# Nanobody substitutions at the surface of a RelE/ParE family toxin

The target was a type II toxin-antitoxin system toxin of the RelE/ParE family from *Thalassolituus*, or possibly one domain of it. The site comprised a helical face, the loop following it, a nearby strand and the amino terminus.

Target sequence: MNGFRVSNAAMNDLRGVAACTERTWGGQQRRDYLRRIDETFHFLANNPSLGSHCDYIAADLRKYPCGSHVIYYELDATGIFVVRVLHREMDVSAEIG

The starting binder was a 123-residue nanobody: QVQLVESGGGLVQAGGSLRLSCAASGRPISSYIMAWFRQAPGKEREFVAAVLRTGGTHYADSVKGRFTISRDNAKNTVFLQMNSLKPEDTAVYYCAALDISRVGSGAGSNYYWGQGTQVTVSS

A model of the two together, with the target as the first chain:
Amino acid sequence: MNGFRVSNAAMNDLRGVAACTERTWGGQQRRDYLRRIDETFHFLANNPSLGSHCDYIAADLRKYPCGSHVIYYELDATGIFVVRVLHREMDVSAEIG
Amino acid sequence: QVQLVESGGGLVQAGGSLRLSCAASGRPISSYIMAWFRQAPGKEREFVAAVLRTGGTHYADSVKGRFTISRDNAKNTVFLQMNSLKPEDTAVYYCAALDISRVGSGAGSNYYWGQGTQVTVSS
């Protein structure tokens, strides 16, 4: 399979991304950016090995940049499992660990 | 049923530039994520670059900063601008269209492929 699943934590991350983007840039930019993130999930599901390994956080975790954020995901039998979507300036060890 | 035809390949000296084109027919490329892959002799086909329908771009680490993918939906054409070419970039380059409206039966099953164009970078 080449689909994706999104964790509850990543869903909450995306809600924060949406709220922040809308406050800063308005509703059209929010829609465009979230559409880009969603399309990137589909892209990664079809190319799951593109993300860099995150061994310093957890085995089997990968990361892939998208705009101002980094998508953290694992491979699974159905494609990918999106674990978090964090701003690239965040301390990843505190947010995941 | 999108058909893809690459052009613009050739022989170029290291440090040089080359621009590949991918002409699509049968279906509008606005419906697909468009990508370039490459395959060197004796190696597996590897991802080079993609441009999403939303306009976002993605690059393999080995080409980031040197290659630029773009699409022109009105001309139904995808481009790959390749700068600062290295002998390691020598490969057959393939244009690909990814249909994400279908959850496929495995990786690679949703791609439509061109025939490829040879790029050779001499030292």

Both chains are numbered sequentially, without an antibody numbering scheme. Initially, binder Ile33, Phe47, Ala50, Leu52 and His58 surrounded target Phe43, binder Arg53 and Thr54 met target Glu39, and CDR3 reached target His42, Asn46, Asn47 and Asn2. All structures and effects were computed by comparing predicted interfaces, and none was measured. Each mutant was built on, and compared with, the best design so far, termed the baseline.

## 1. Leu52Met and Ser109His

Leu52 in CDR2 lay against target Glu39 and Phe43, while Ser109 in CDR3 grazed target Asn2. Substituting both was predicted to diminish binding, and the pair was discarded. No reliable pose emerged, and neither substitution could be blamed individually.

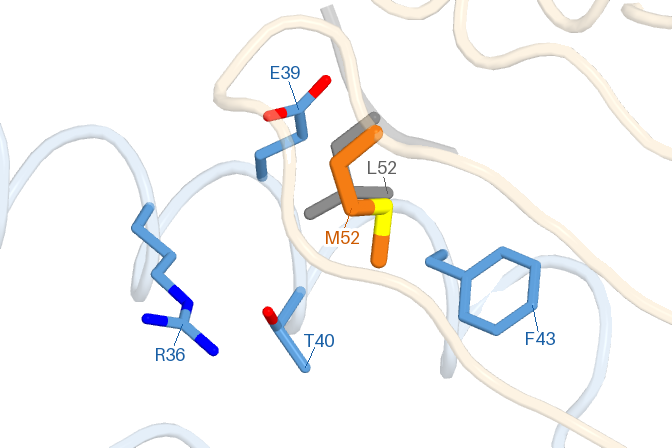
Leu52Met near target Arg36, Glu39, Thr40 and Phe43, with the old side chain gray, the new one orange and target residues blue. The close-ups each come from a single predicted structure, whose polar contacts are dashed; a bond that most other predictions lack is treated as absent in the text.

## 2. Leu98His

Leu98 in CDR3 rested on target Asn46. With histidine there, predicted affinity fell, so leucine stayed. The complex could not be modelled confidently, but a polar ring may have been a poor substitute for aliphatic packing.

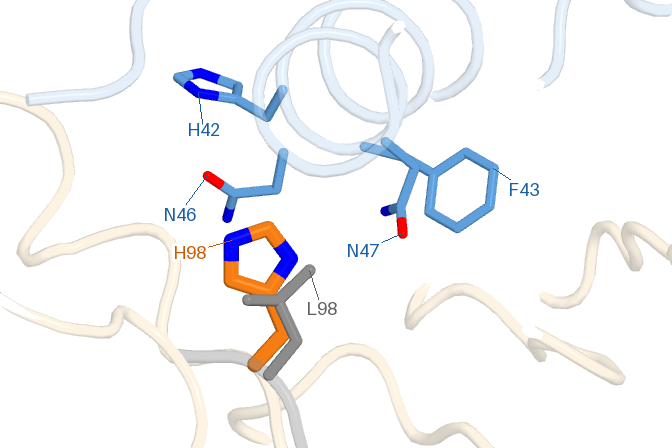
Leu98His beside target His42, Phe43, Asn46 and Asn47.

## 3. Thr54Glu and Ile100Leu

Thr54 in CDR2 contacted target Arg35 and Arg36 and hydrogen-bonded to Glu39 through both backbone and side chain. Ile100 in CDR3 leaned on target His42. The double mutant was predicted to bind far more weakly and was dropped. Its placement was uncertain. Glu54 might have repelled target Glu39 despite the nearby arginines, although Leu100 could also have been responsible.

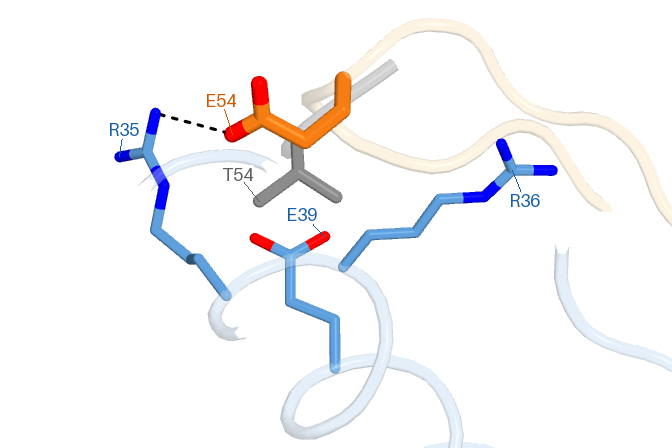
Thr54Glu with target Arg35, Arg36 and Glu39.

## 4. Tyr111Lys

Tyr111 in CDR3 formed a hydrogen bond with target Asn47. Predicted affinity fell sharply with lysine, which was rejected. No dependable pose remained; a flexible, charged chain probably could not replace a hydroxyl held on a rigid ring.

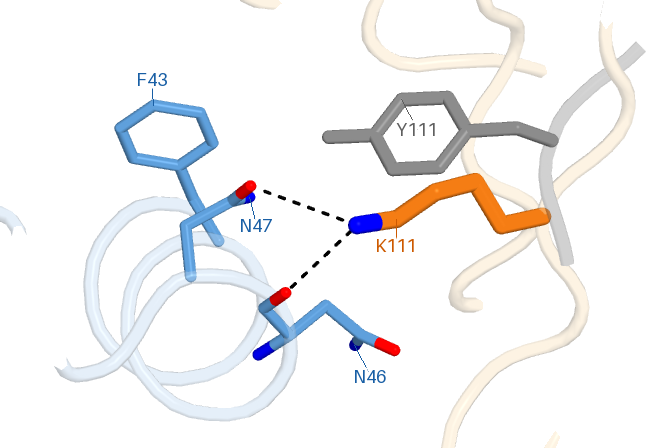
Tyr111Lys near target Phe43, Asn46 and Asn47.

## 5. Ile33Leu

Ile33 in CDR1 packed against target Glu39 and Phe43. Its isomer leucine was predicted to diminish binding greatly, and the baseline stood. The pose was unresolved, but since only the branching differed, shape apparently mattered beyond hydrophobicity.

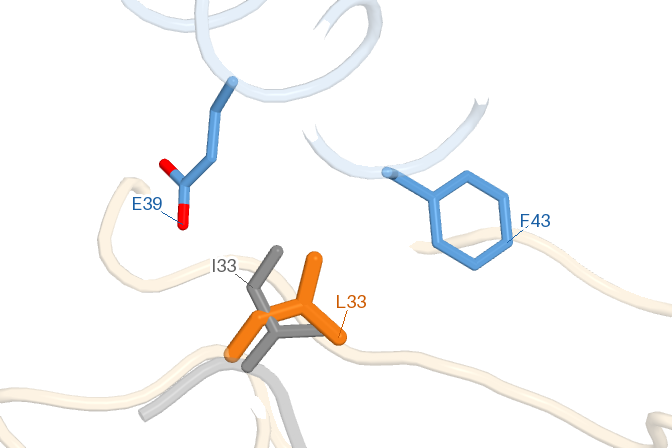
Ile33Leu beside target Glu39 and Phe43.

## 6. Asn110Lys

Asn110 in CDR3 lightly touched target Asn2 and Asn46. The lysine mutant was predicted to bind more weakly and was set aside. It yielded no trustworthy pose, though a short, neutral amide plausibly suited these asparagines better than a long cation.

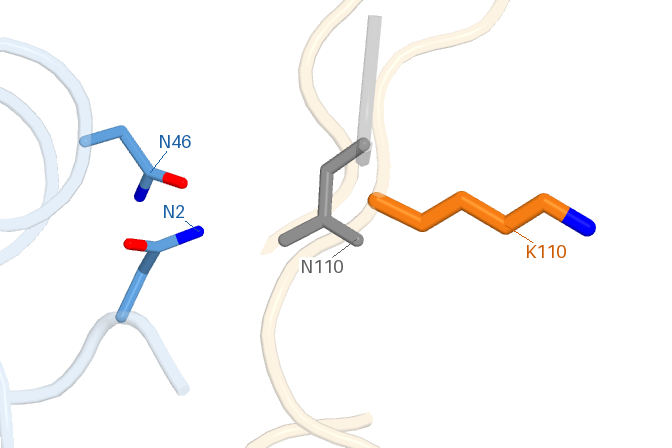
Asn110Lys with target Asn2 and Asn46.

## 7. Val103Thr

Val103 in CDR3 only brushed target Met1 and Asn2. Threonine was predicted to boost binding, and this mutant became the baseline. Thr103 made no persistent target contact, while binder Leu98 gained packing on target Phe43 and Leu52 lost it. The contacts did not clearly explain the gain, which may have reflected a shift in the loop.

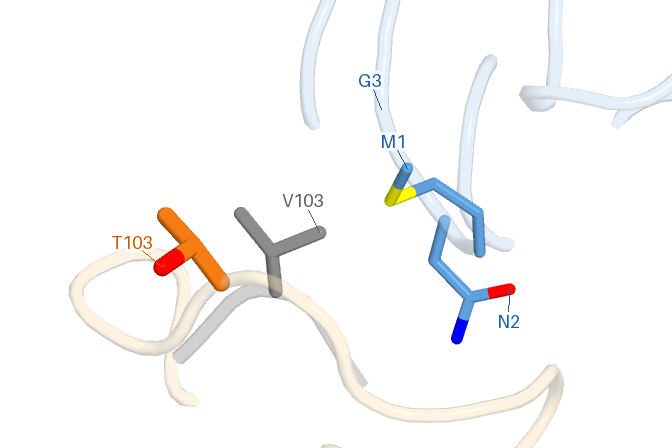
Val103Thr near target Met1, Asn2 and Gly3.

## 8. Gly56Gln and Gly108Gln

Gly56 in CDR2 skimmed target Arg36, and Gly108 in CDR3 had no lasting target contact. With two glutamines, predicted affinity fell, and both glycines were retained. Yet Gln56 hydrogen-bonded to Arg36, Gln108 grazed target Asn46, and binder Leu52 regained target Phe43. These additions did not explain the loss; either loop may have needed glycine's conformational freedom.

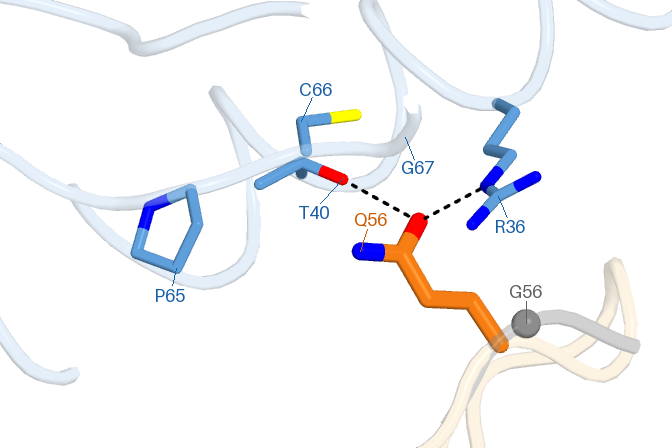
Gly56Gln with target Arg36, Thr40, Pro65, Cys66 and Gly67.

## 9. Leu52Lys

In this baseline, Leu52 packed against target Glu39. Lysine was predicted to diminish binding severely and was not kept. No convincing pose was found. Although lysine could in principle pair with glutamate, the position seemed to favor leucine's branched, nonpolar shape, consistent with the earlier methionine-containing mutant.

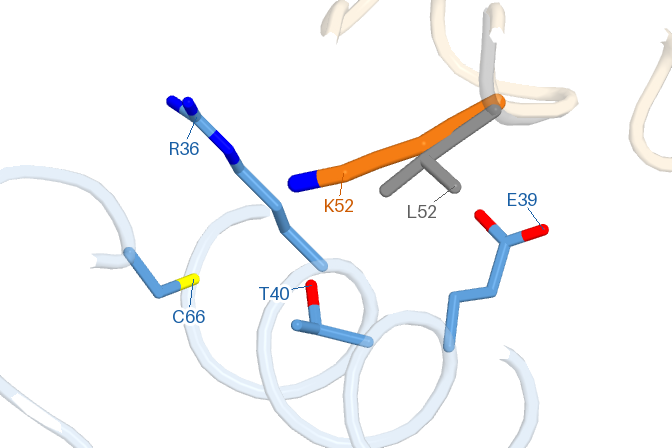
Leu52Lys, laid onto the earlier design's pose, near target Arg36, Glu39, Thr40 and Cys66.

## 10. Ile100Gln

Ile100 still lay against target His42. Glutamine brought a steep fall in predicted affinity, leaving the baseline unchanged. The binder could not be placed reliably, and a flexible amide perhaps offered the histidine ring too little packing surface.

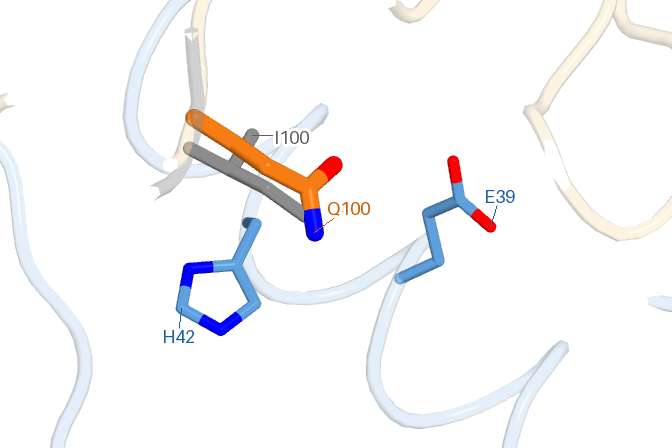
Ile100Gln beside target Glu39 and His42.

## 11. Thr54Val

Thr54 touched target Arg35 and Arg36 and made two hydrogen bonds to Glu39. The valine mutant was predicted to bind more tightly and became the baseline. Val54 kept the arginine contacts but lost both bonds, while binder Ile100 gained contact with Glu39. A methyl in place of the hydroxyl may have better suited the arginines' aliphatic stems, a reading compatible with the earlier glutamate-containing mutant.

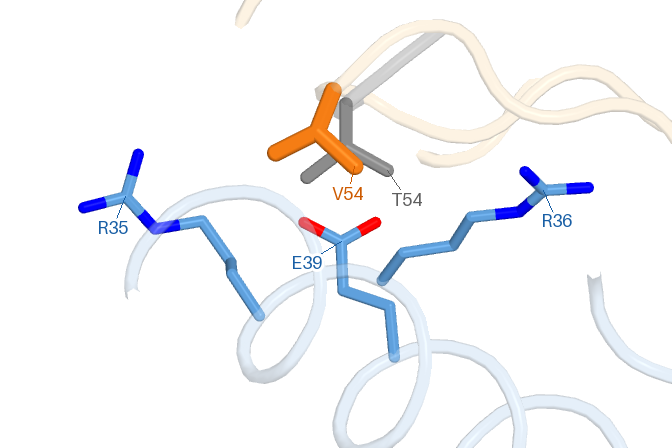
Thr54Val with target Arg35, Arg36 and Glu39.

## 12. Asn110Thr

Asn110 now hydrogen-bonded to target Asn46. Predicted affinity fell with threonine, so asparagine remained. Thr110 had no stable target contact. Together with the lysine result, this suggested that the amide's reach and bonding geometry were useful.

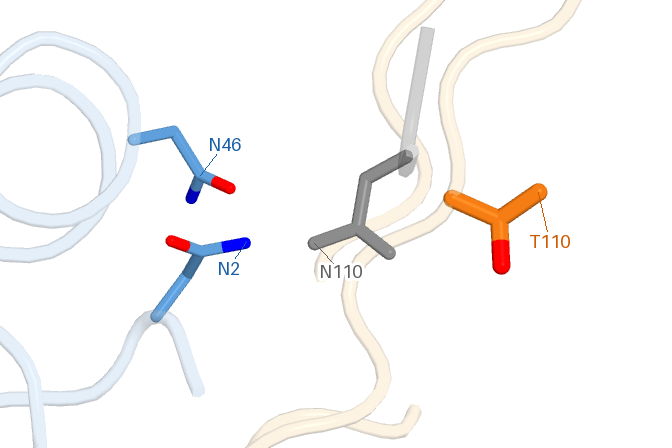
Asn110Thr near target Asn2 and Asn46.

## 13. Arg53Met

Arg53 in CDR2 engaged target Glu39 through packing, a backbone hydrogen bond and a salt bridge. Methionine was predicted to boost binding and entered the baseline. Met53 preserved the packing and backbone bond, binder Val54 recovered its backbone bond to Glu39, and Ile100 lost contact with that residue. The salt bridge was thus dispensable, perhaps because backbone bonds served the glutamate without the cost of desolvating an arginine.

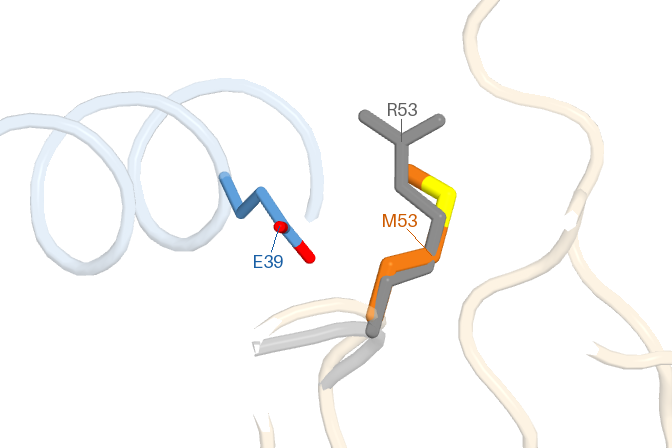
Arg53Met beside target Glu39.

## 14. Tyr111Arg

Tyr111 both hydrogen-bonded to and packed against target Asn47. The arginine mutant was predicted to bind much more weakly and was abandoned. Arg111 bonded instead to the backbone of target Asn46, while binder His58 lost packing on target Thr40 and Gly104 lost its backbone bond to target Asn2. As with lysine, a cation apparently could not replace tyrosine, which may have helped orient the whole binder.

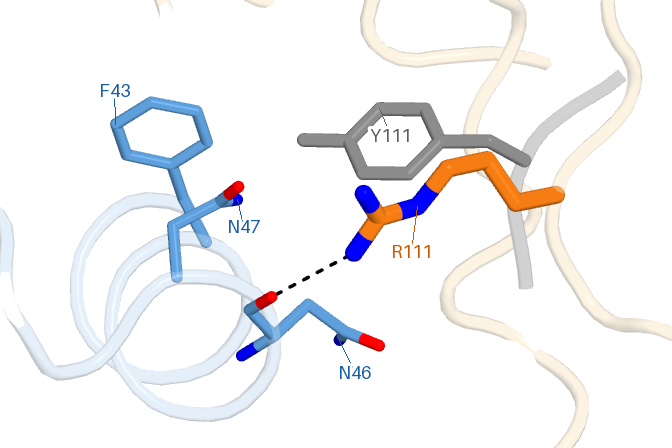
Tyr111Arg with target Phe43, Asn46 and Asn47.

## 15. His58Tyr and Tyr111Phe

His58 in CDR2 hydrogen-bonded to target Thr40 and packed against Thr40, Phe43 and Tyr64, while Tyr111 held target Asn47. Predicted affinity fell markedly for the pair, and neither was adopted. No credible pose resulted. Crowding at position 58 or loss of the hydroxyl at 111 could have been responsible, but the two were not separated.

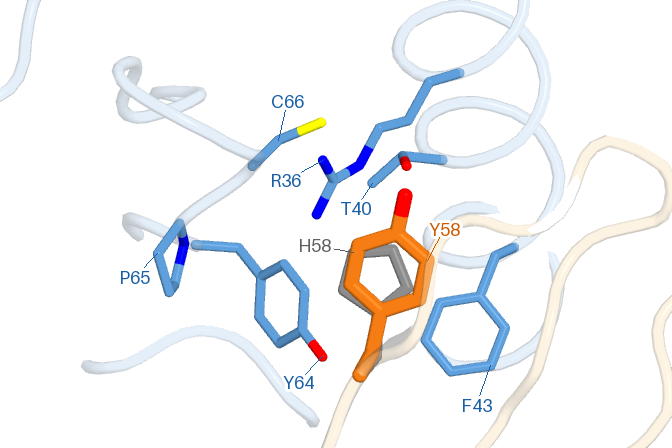
His58Tyr, laid onto the earlier design's pose, near target Thr40, Phe43 and Tyr64.

## 16. Ile100Tyr and Ala107Pro

In CDR3, Ile100 contacted target His42 and Ala107 contacted target Asn46. Together, the substitutions were predicted to boost binding, and both were kept. Tyr100 packed against His42, whereas Pro107 made no consistent target contact. Binder Thr103 now touched target Met1, Ser105 hydrogen-bonded to the Met1 backbone, and Gly104 formed a backbone-to-backbone bond with target Asn2. The ring may have suited histidine, or proline may have organized the loop; neither was tested alone.

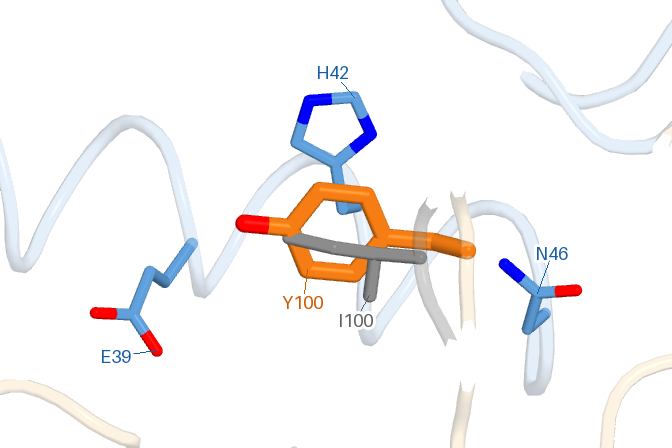
Ile100Tyr with target Glu39, His42 and Asn46.

## What the predictions favored

The best design carried Arg53Met, Thr54Val, Ile100Tyr, Val103Thr and Ala107Pro. It had a confidently modelled interface and was predicted to bind far more tightly than the starting nanobody.

Final sequence: QVQLVESGGGLVQAGGSLRLSCAASGRPISSYIMAWFRQAPGKEREFVAAVLMVGGTHYADSVKGRFTISRDNAKNTVFLQMNSLKPEDTAVYYCAALDYSRTGSGPGSNYYWGQGTQVTVSS

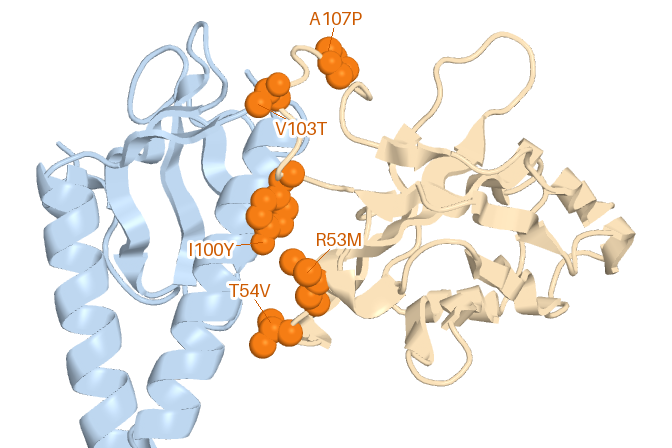
The whole final complex, with the target pale blue, the binder pale orange and side chains differing from the start as orange spheres.

The predictions favored closely fitted, largely nonpolar packing around target Phe43, supplied by binder Ile33, Phe47, Ala50, His58 and Leu98, with His58 also hydrogen-bonding to target Thr40 and Tyr64. Near target Arg35, Arg36 and Glu39, they favored hydrophobic side chains at binder positions 52 to 54, with the backbone of 53 and 54 bonding to the glutamate. Target His42 accommodated isoleucine or, alongside Pro107, tyrosine at binder position 100.

The polar edge favored neutral hydrogen-bonding groups: binder Asn110 for target Asn46, Tyr111 for Asn47, and the CDR3 stretch from Thr103 to Ser109 for Met1 and Asn2. The predictions argued against lysine at binder positions 52, 110 and 111, arginine at 111, threonine at 110, histidine at 98, glutamine at 100 and even leucine at 33. Replacing both glycines at 56 and 108 with glutamine was also disfavored, despite the added contacts.